# Minibinder design against bacterial rhodanese

Target, a bacterial rhodanese: MASTWHEQQERREMTAPDDRPINEDWERRPSDVARKLAAGDDFVLIDCRRPDELEIASLPWNEHVPLQELSSQLEKLAPYEDDEVIVYCHHGVRSLNFVAILREAGFENAWSMAGGIDRWSQQIDDSIPTY

Starting binder: QSDRERAEEILEKIREALENDDAEASVNAAAEMARLVRETKGSKEIVEIARKGLELMLEAFDRRGL

The two are predicted to dock like this:
Amino acid sequence: MASTWHEQQERREMTAPDDRPINEDWERRPSDVARKLAAGDDFVLIDCRRPDELEIASLPWNEHVPLQELSSQLEKLAPYEDDEVIVYCHHGVRSLNFVAILREAGFENAWSMAGGIDRWSQQIDDSIPTY
Amino acid sequence: QSDRERAEEILEKIREALENDDAEASVNAAAEMARLVRETKGSKEIVEIARKGLELMLEAFDRRGL
């Protein structure tokens, strides 16, 4: 018979498409990023996760800069100041802070991918493992 | 005030902002630190203090971002 109400609620939340609102001033949707990748659009994708997380899965990033290394890597990122830059992490929290720091440093076209690679796994490509 | 002293003050702003759950203040202080790193042309001493600040932020995210 049907599972408990609580279990049904959890399953619905786990399998439902993620239509949560995003902060349009700071974020790009995973679907927007996927469209840009498929079209070959000119943008820079930064993975700001720890190195060990890359072993699990990754998107086709252009630069890997863990958040704690941002200060030491700013000079290497300077050539991208005028580019569209999209940053992602696991859940979108680290990358949102990464972007806020980038914008204060002069990267006016920097964005965080909402929900990170976890939401990407749910919405775009379910072959990417969650963790 | 020396560059090191400025960096340590900014690091303390980060700690205080995180303790107070003030996300805006912590991001602003981290951005201030990033500017100092640039002003000092990536001085190893300043970069290491900046790294400590970002590590504090990561630790706070880990406690909450689960």
């Amino acid at each position: 018979m049907a599972s408990t109400w609580h279990e049904q609620q959890e399953r619905r939340e786990m399998t439902a498409p993620d239509d949560r609102p995003i902060n349009e001033d700071w974020e790009r949707r995973p679907s927007d990023v996927a469209r840009k990748l498929a079209a070959g659009d000119d943008f820079v994708l930064i993975d700001c996760r720890r190195p060990d997380e890359l072993e699990i899965a990754s998107l086709p990033w252009n630069e890997h800069v863990p958040l704690q290394e941002l200060s030491s890597q700013l000079e290497k990122l300077a050539p991208y100041e005028d580019d569209e830059v999209i940053v992602y992490c696991h859940h979108g929290v680290r990358s949102l802070n990464f972007v806020a720091i980038l914008r204060e440093a002069g990267f006016e076209n920097a964005w965080s991918m909402a929900g990170g690679i976890d939401r990407w796994s749910q919405q775009i490509d379910d072959s990417i493992p969650t963790y | 005030q020396s560059d090191r002293e400025r960096a340590e003050e900014i690091l303390e702003k980060i700690r205080e902002a995180l303790e107070n759950d003030d996300a805006e203040a912590s991001v602003n202080a981290a951005a201030e630190m990033a500017r100092l790193v640039r002003e000092t042309k990536g001085s190893k001493e300043i970069v290491e203090i900046a790294r400590k600040g970002l590590e504090l932020m990561l630790e706070a995210f880990d406690r909450r971002g689960l």

All structures and outcomes described here were predicted computationally, and none was measured in an experiment.

## Helix 3 and the target's Leu67 and Gln68

The first candidate carried L54Q, in binder helix 3, where Leu54 had rested against the target's Leu67 and Gln68. It was predicted to impair binding severely. No reliable bound arrangement emerged, perhaps because a polar amide suited this hydrophobic contact poorly.

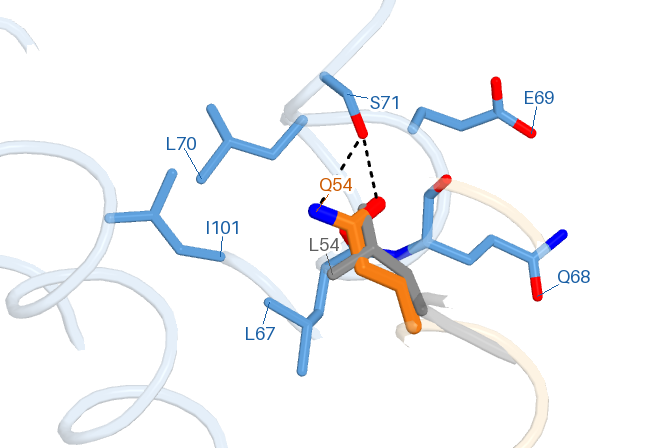
L54Q, with the old side chain in gray, the new one in orange and target residues, including Leu67, Gln68 and Ile101, in blue. Dashes in these pictures mark polar contacts in a single prediction; a bond that most other predictions lack is treated as absent in the text.

A31F+L58A changed Ala31 in helix 2, which had touched target Glu104, and Leu58 in helix 3, which had met target Leu67, Gln68 and Arg94. The pair was predicted to be very harmful, and the binder could not be placed with confidence. Added bulk at 31, lost packing at 58, or both could have been responsible.

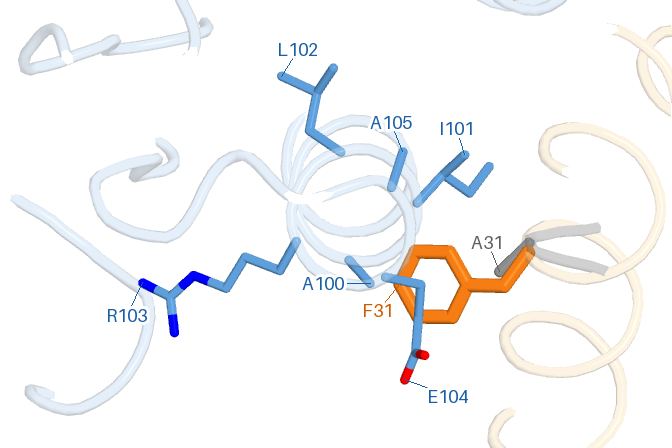
A31F laid onto the earlier design's pose, near target Ala100, Ile101 and Glu104.

E55S shortened a helix 3 glutamate that had lain against target Gln68. Binding was predicted to be impaired. Ser55 made no lasting contact with the target and was probably too short to reach it.

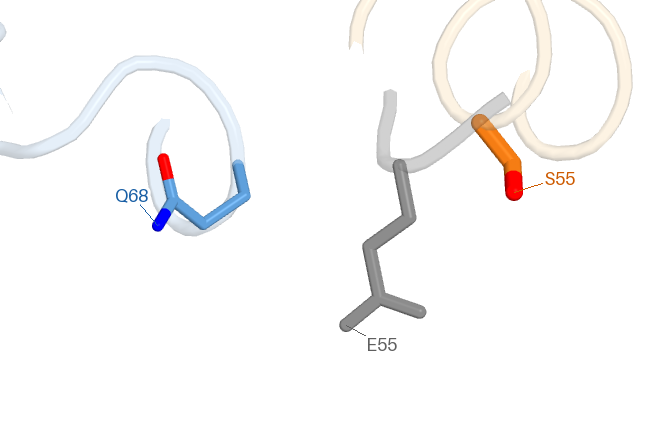
E55S beside target Gln68.

L54Y put an aromatic ring in place of the leucine next to target Leu67 and Gln68. This mutation was predicted to be harmful. Tyr54 leaned on target Ile101 instead, and binder Glu55 lost its contact with Gln68, suggesting that the ring did not fit where leucine had.

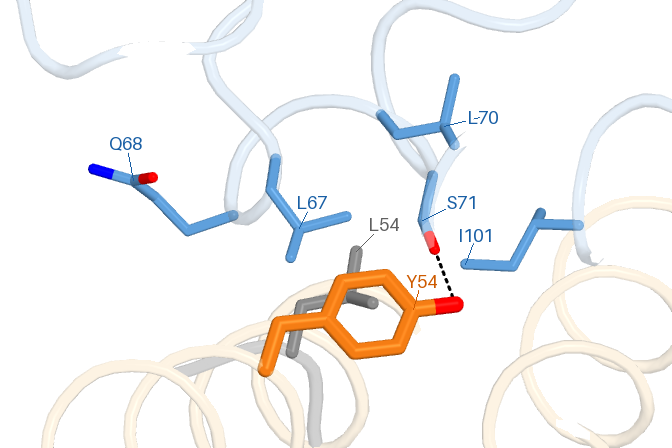
L54Y with target Leu67, Gln68 and Ile101.

R51K+L54Q altered Arg51 in helix 3, which had only grazed target Gln68 and Glu69, along with the leucine contacting target Leu67 and Gln68. The combination was predicted to impair binding greatly and gave no dependable complex. L54Q had done the same alone, so little could be learned about the lysine.

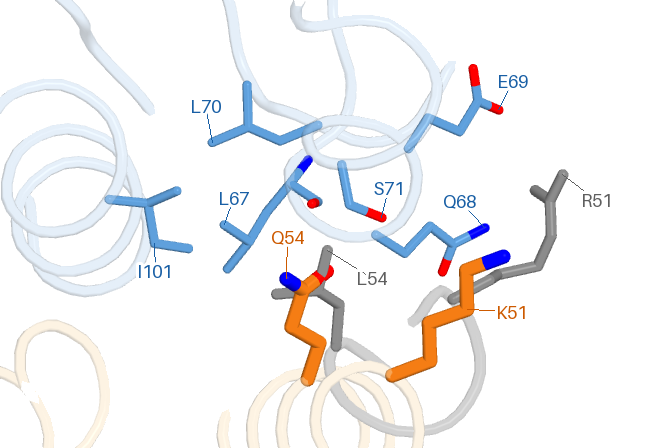
R51K+L54Q near target Leu67, Gln68, Glu69 and Ser71.

With L54S, a small hydroxyl side chain replaced the same leucine beside target Leu67 and Gln68. It was predicted to be harmful. Ser54 hydrogen-bonded to the Leu67 backbone and still touched Gln68, but binder Met57 came away from target Asn97. The hydrogen bond may have partly offset the missing hydrophobic surface.

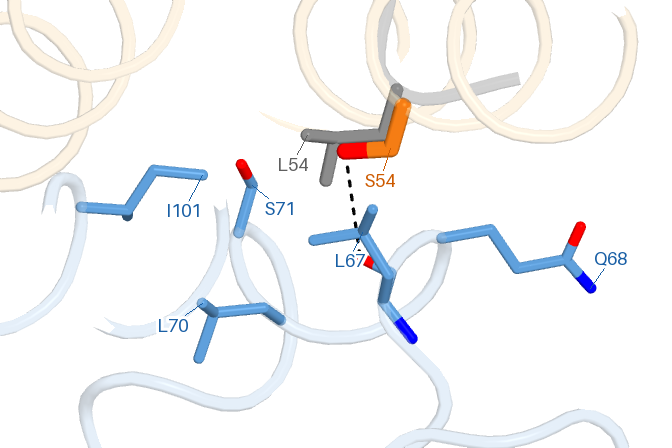
L54S with target Leu67, Gln68 and Leu70.

E55D kept the charge of the glutamate lying against target Gln68 but shortened it by one carbon. The change was predicted to be harmless, without a gain, and was not kept. Asp55 hydrogen-bonded to Gln68 and the binder shifted, gaining helix 2 contacts with target Leu96 and Asn97 while losing others, including that of binder Val47 with target Ser72. These changes apparently balanced.

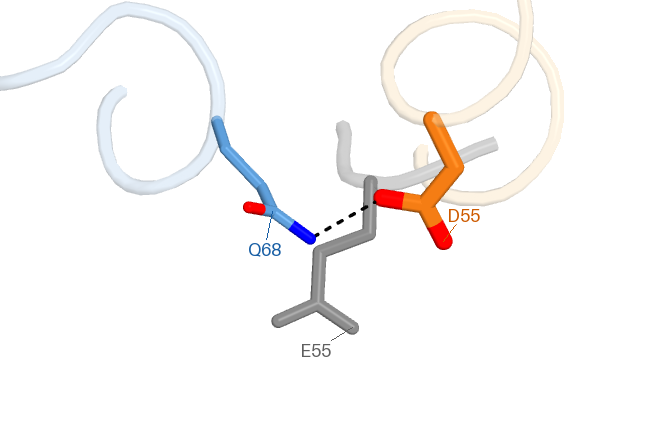
E55D beside target Gln68.

## Helices 2 and 3 and the target's Val93 to Glu104 stretch

R35H+F61H replaced Arg35 in helix 2, which had formed a salt bridge with target Glu104 and a hydrogen bond to its backbone, and Phe61 in helix 3, which had covered target Val93, Arg94 and Asn97. A large impairment of binding was predicted, with no trustworthy placement of the binder. Histidine offered neither arginine's reach nor phenylalanine's hydrophobicity, and either loss might have mattered.

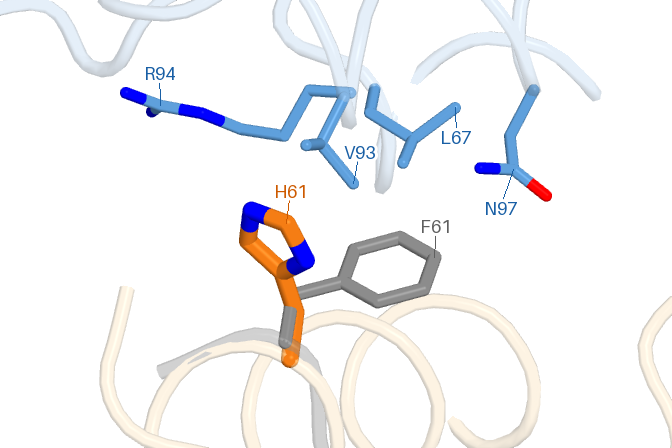
F61H laid onto the earlier design's pose, with target Leu67, Val93, Arg94 and Asn97.

I49E introduced a charge at a helix 3 position that had no stable contact with the target. It was predicted to leave binding about the same and was set aside. Glu49 also stayed clear of the target, which probably explained the tolerance, although the binder shifted, with helix 2 gaining contacts at target Leu96, Asn97 and Glu104 and binder Val47 leaving target Ser72.

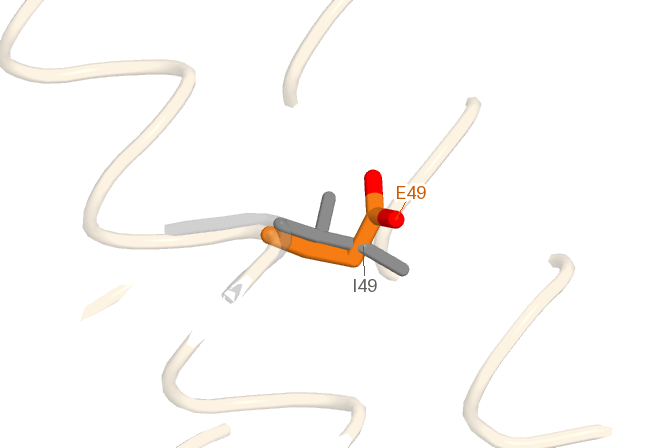
I49E, with the old binder laid onto the new pose and no target residue near enough to draw.

In helix 2, V27H replaced a valine that had sat against target Ala100. The mutation was predicted to impair binding. His27 still met Ala100, and binder Ala34 and Val47 gained contacts with target Ile101 and Ser71, respectively, but binder Phe61 lost target Asn97. A larger, more polar ring may have suited the alanine less well, though the contacts gave no clear explanation.

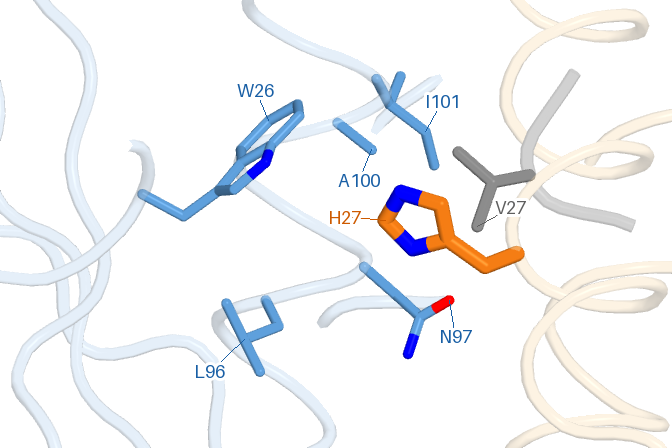
V27H with target Leu96, Asn97, Ala100 and Ile101.

## Around the target's Arg50, His6, Asn97 and Leu67

L58Q placed an amide where the helix 3 leucine had contacted target Leu67, Gln68 and Arg94. This candidate was predicted to be helpful and replaced the starting binder as the working design. Gln58 lay against target Arg50. Binder Val27 reached target Asn97, binder Ala34 met target Ile101, and the backbone of binder Gly65 hydrogen-bonded to target His91. A neutral polar side chain plausibly suited this arginine-flanked site better than leucine.

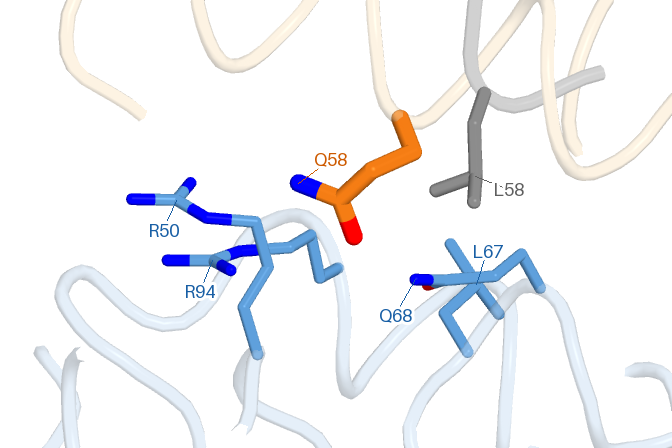
L58Q among target Arg50, Leu67, Gln68 and Arg94.

On that background, E24S removed a helix 2 glutamate that had touched target His6. Predicted to be harmless but no better, it was not adopted. Ser24 had no steady partner, so the His6 contact seemed dispensable. Binder Arg38 gained a salt bridge with target Glu104, and binder Asp62 took over the contact with target Arg50 as binder Gln58 moved to target Gln68.

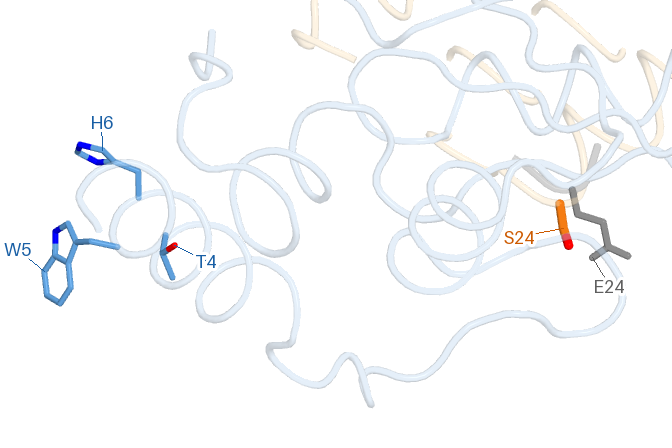
E24S near target Thr4, Trp5 and His6.

M57F exchanged the helix 3 methionine resting on target Asn97 for phenylalanine. The exchange was predicted to be harmful. Phe57 only brushed target Leu67 and Asn97, and binder Val27 lost its own contact with Asn97. The rigid ring probably could not follow the surface as flexible methionine had.

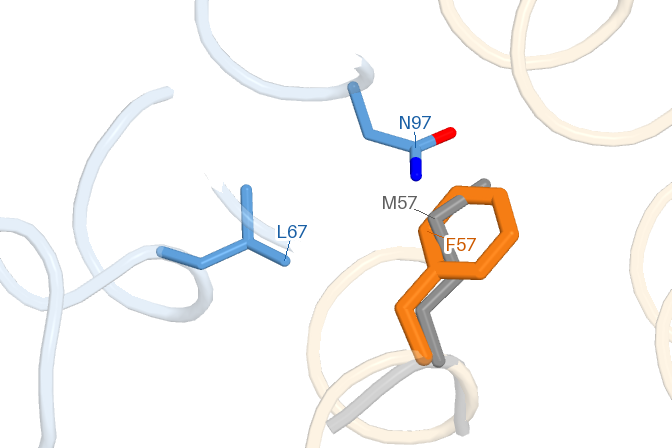
M57F with target Leu67 and Asn97.

R51L+Q58R changed Arg51, which by then formed a salt bridge with target Glu69 and a hydrogen bond with target Ser72, and Gln58, the neighbour of target Arg50. Together they were predicted to impair binding sharply, leaving no credible docked structure. The lost salt bridge and repulsion between binder Arg58 and the target's arginines were both plausible causes.

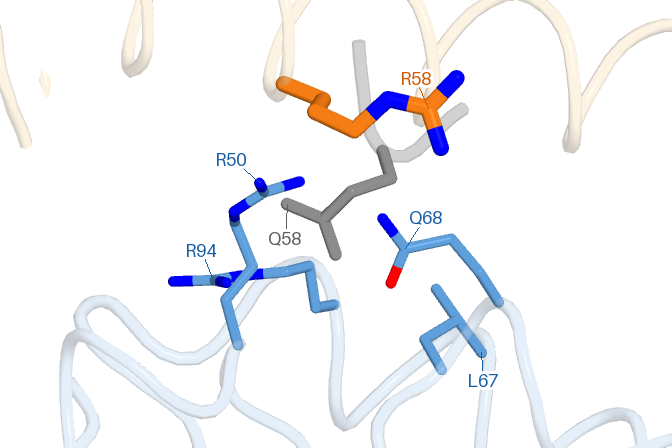
Q58R among target Arg50, Leu67, Gln68 and Arg94.

L54A trimmed the leucine against target Leu67 and Gln68 to a methyl group. It was predicted to be highly harmful, and the binder's position became uncertain. Alanine could supply neither leucine's packing nor serine's hydrogen bond. With glutamine and tyrosine also disfavored, the site appeared to need both the shape and the hydrophobicity of leucine.

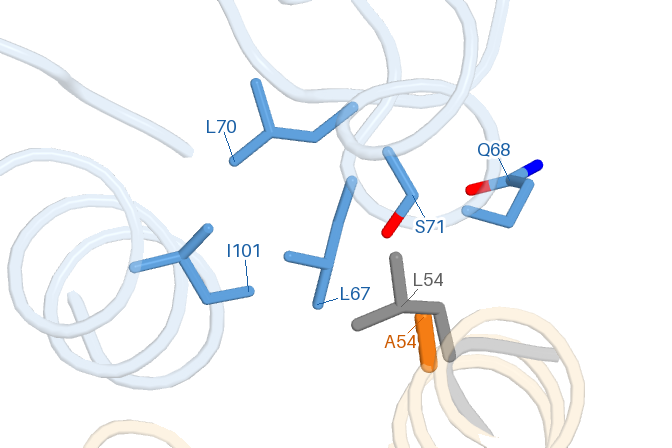
L54A with target Leu67, Gln68 and Ile101.

## Around the target's Ser71, His91 and Glu104

V37L lengthened a helix 2 valine that had touched target Ser71 in the starting complex but had no persistent contact in the working design. The mutation was predicted to improve binding greatly and was carried forward. Leu37 settled against Ser71, the backbone of binder Val47 hydrogen-bonded to that serine, and binder Arg38 formed a salt bridge with target Glu104. The extra reach likely closed a gap and steadied nearby contacts.

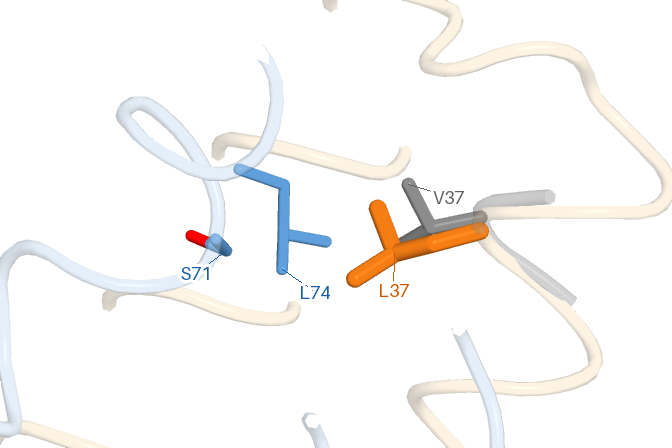
V37L with target Ser71 and Leu74.

A34G+R51K removed a helix 2 methyl group that had contacted target Ile101 and Glu104, and replaced the arginine that paired with target Glu69 and made a backbone hydrogen bond to target Ser71. The pair was predicted to be helpful and joined the working design. Lys51 preserved both interactions, while Gly34 scarcely met the target. Binder Ala30, Leu37 and Arg38 gained contacts with target Asn97, Leu74 and Ala105, respectively, as binder Ala31 and Arg38 let go of Glu104. Glycine may have let helix 2 sit closer, but neither mutation was tested alone.

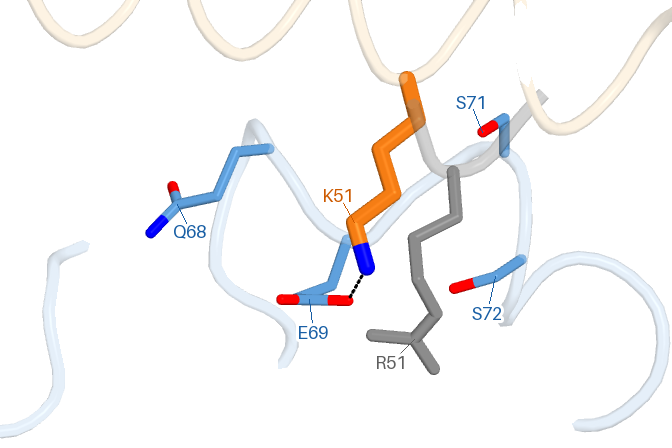
R51K with target Gln68, Glu69, Ser71 and Ser72.

E55V+G65S changed Glu55, by then only skimming target Gln68, and the loop residue Gly65, whose backbone bonded to target His91. This candidate was predicted to be harmless, with no advantage, and was not retained. Val55 stayed marginal and Ser65 kept the backbone bond, which probably explained the tolerance. Binder Leu54 traded target Ile101 for Leu70, and binder Lys51 lost its bond to target Ser71.

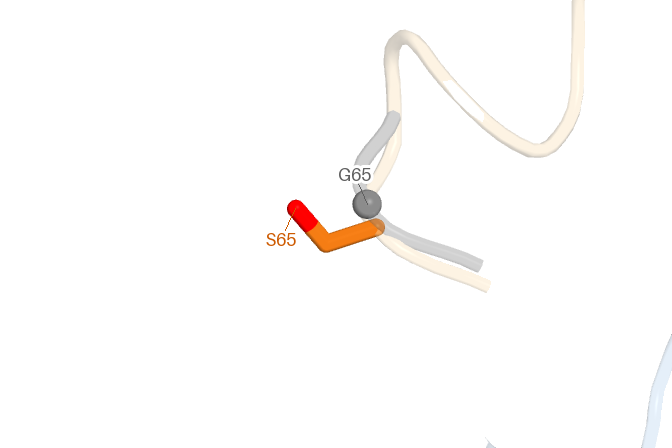
G65S, with no target residue close enough to be shown.

R35K substituted lysine for the helix 2 arginine that lay against target Glu104 in a salt bridge. Predicted binding was essentially unchanged, and the working design kept its arginine. Lys35 hardly reached Glu104, suggesting that this salt bridge contributed little at that stage.

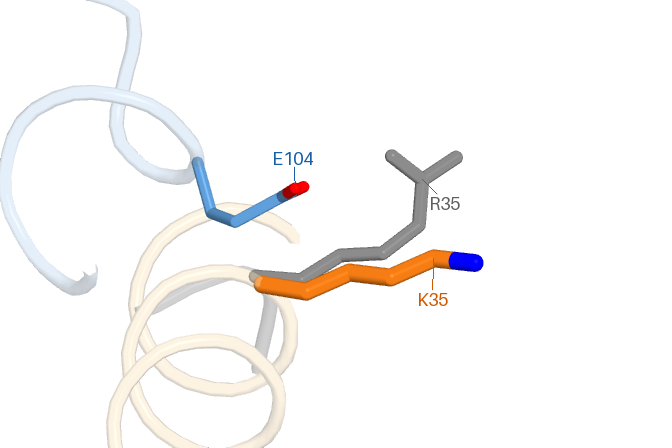
R35K beside target Glu104.

## The whole interface

The best design combined A34G+V37L+R51K+L58Q. It was predicted to bind far better than the starting binder, and its interface was modelled with confidence.

Final binder: QSDRERAEEILEKIREALENDDAEASVNAAAEMGRLLRETKGSKEIVEIAKKGLELMQEAFDRRGL

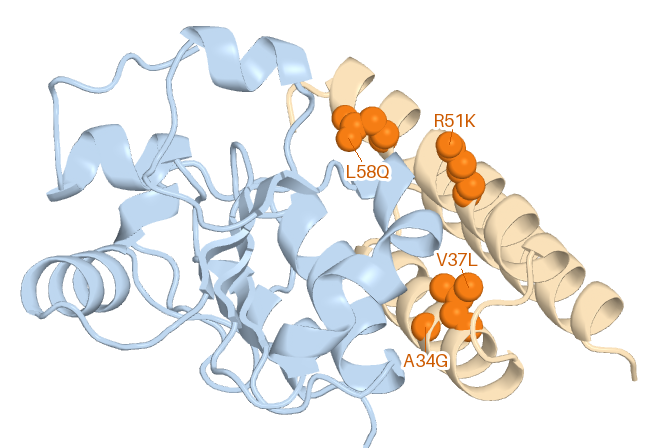
The final complex, with the target in pale blue, the binder in pale orange and side chains that differ from the start as orange spheres.

The predictions favored a hydrophobic centre on binder helix 3. Leu54, against target Leu67, Gln68 and Ile101, outperformed every replacement tried. Flexible Met57 was preferred to phenylalanine beside target Asn97. Phe61 covered target Leu67, Val93, Arg94 and Asn97, although its contribution was never isolated.

Around that centre, they favored polar partners: neutral glutamine at binder position 58 near target Arg50, which also formed a salt bridge with binder Asp62, and probably a positive charge at 51 facing target Glu69. On binder helix 2, leucine at 37, reaching target Ser71 and Leu74, gave the largest predicted gain. Valine was preferred to histidine at 27, and glycine at 34 was favored in combination with Lys51.

The predictions argued against shrinking Leu54 or making it polar, and against the rings tried at binder positions 27, 54 and 57. Either acidic residue served better than serine at 55 in the starting design. Salt bridges to target Glu104 appeared less important than close packing by side chains of the appropriate size.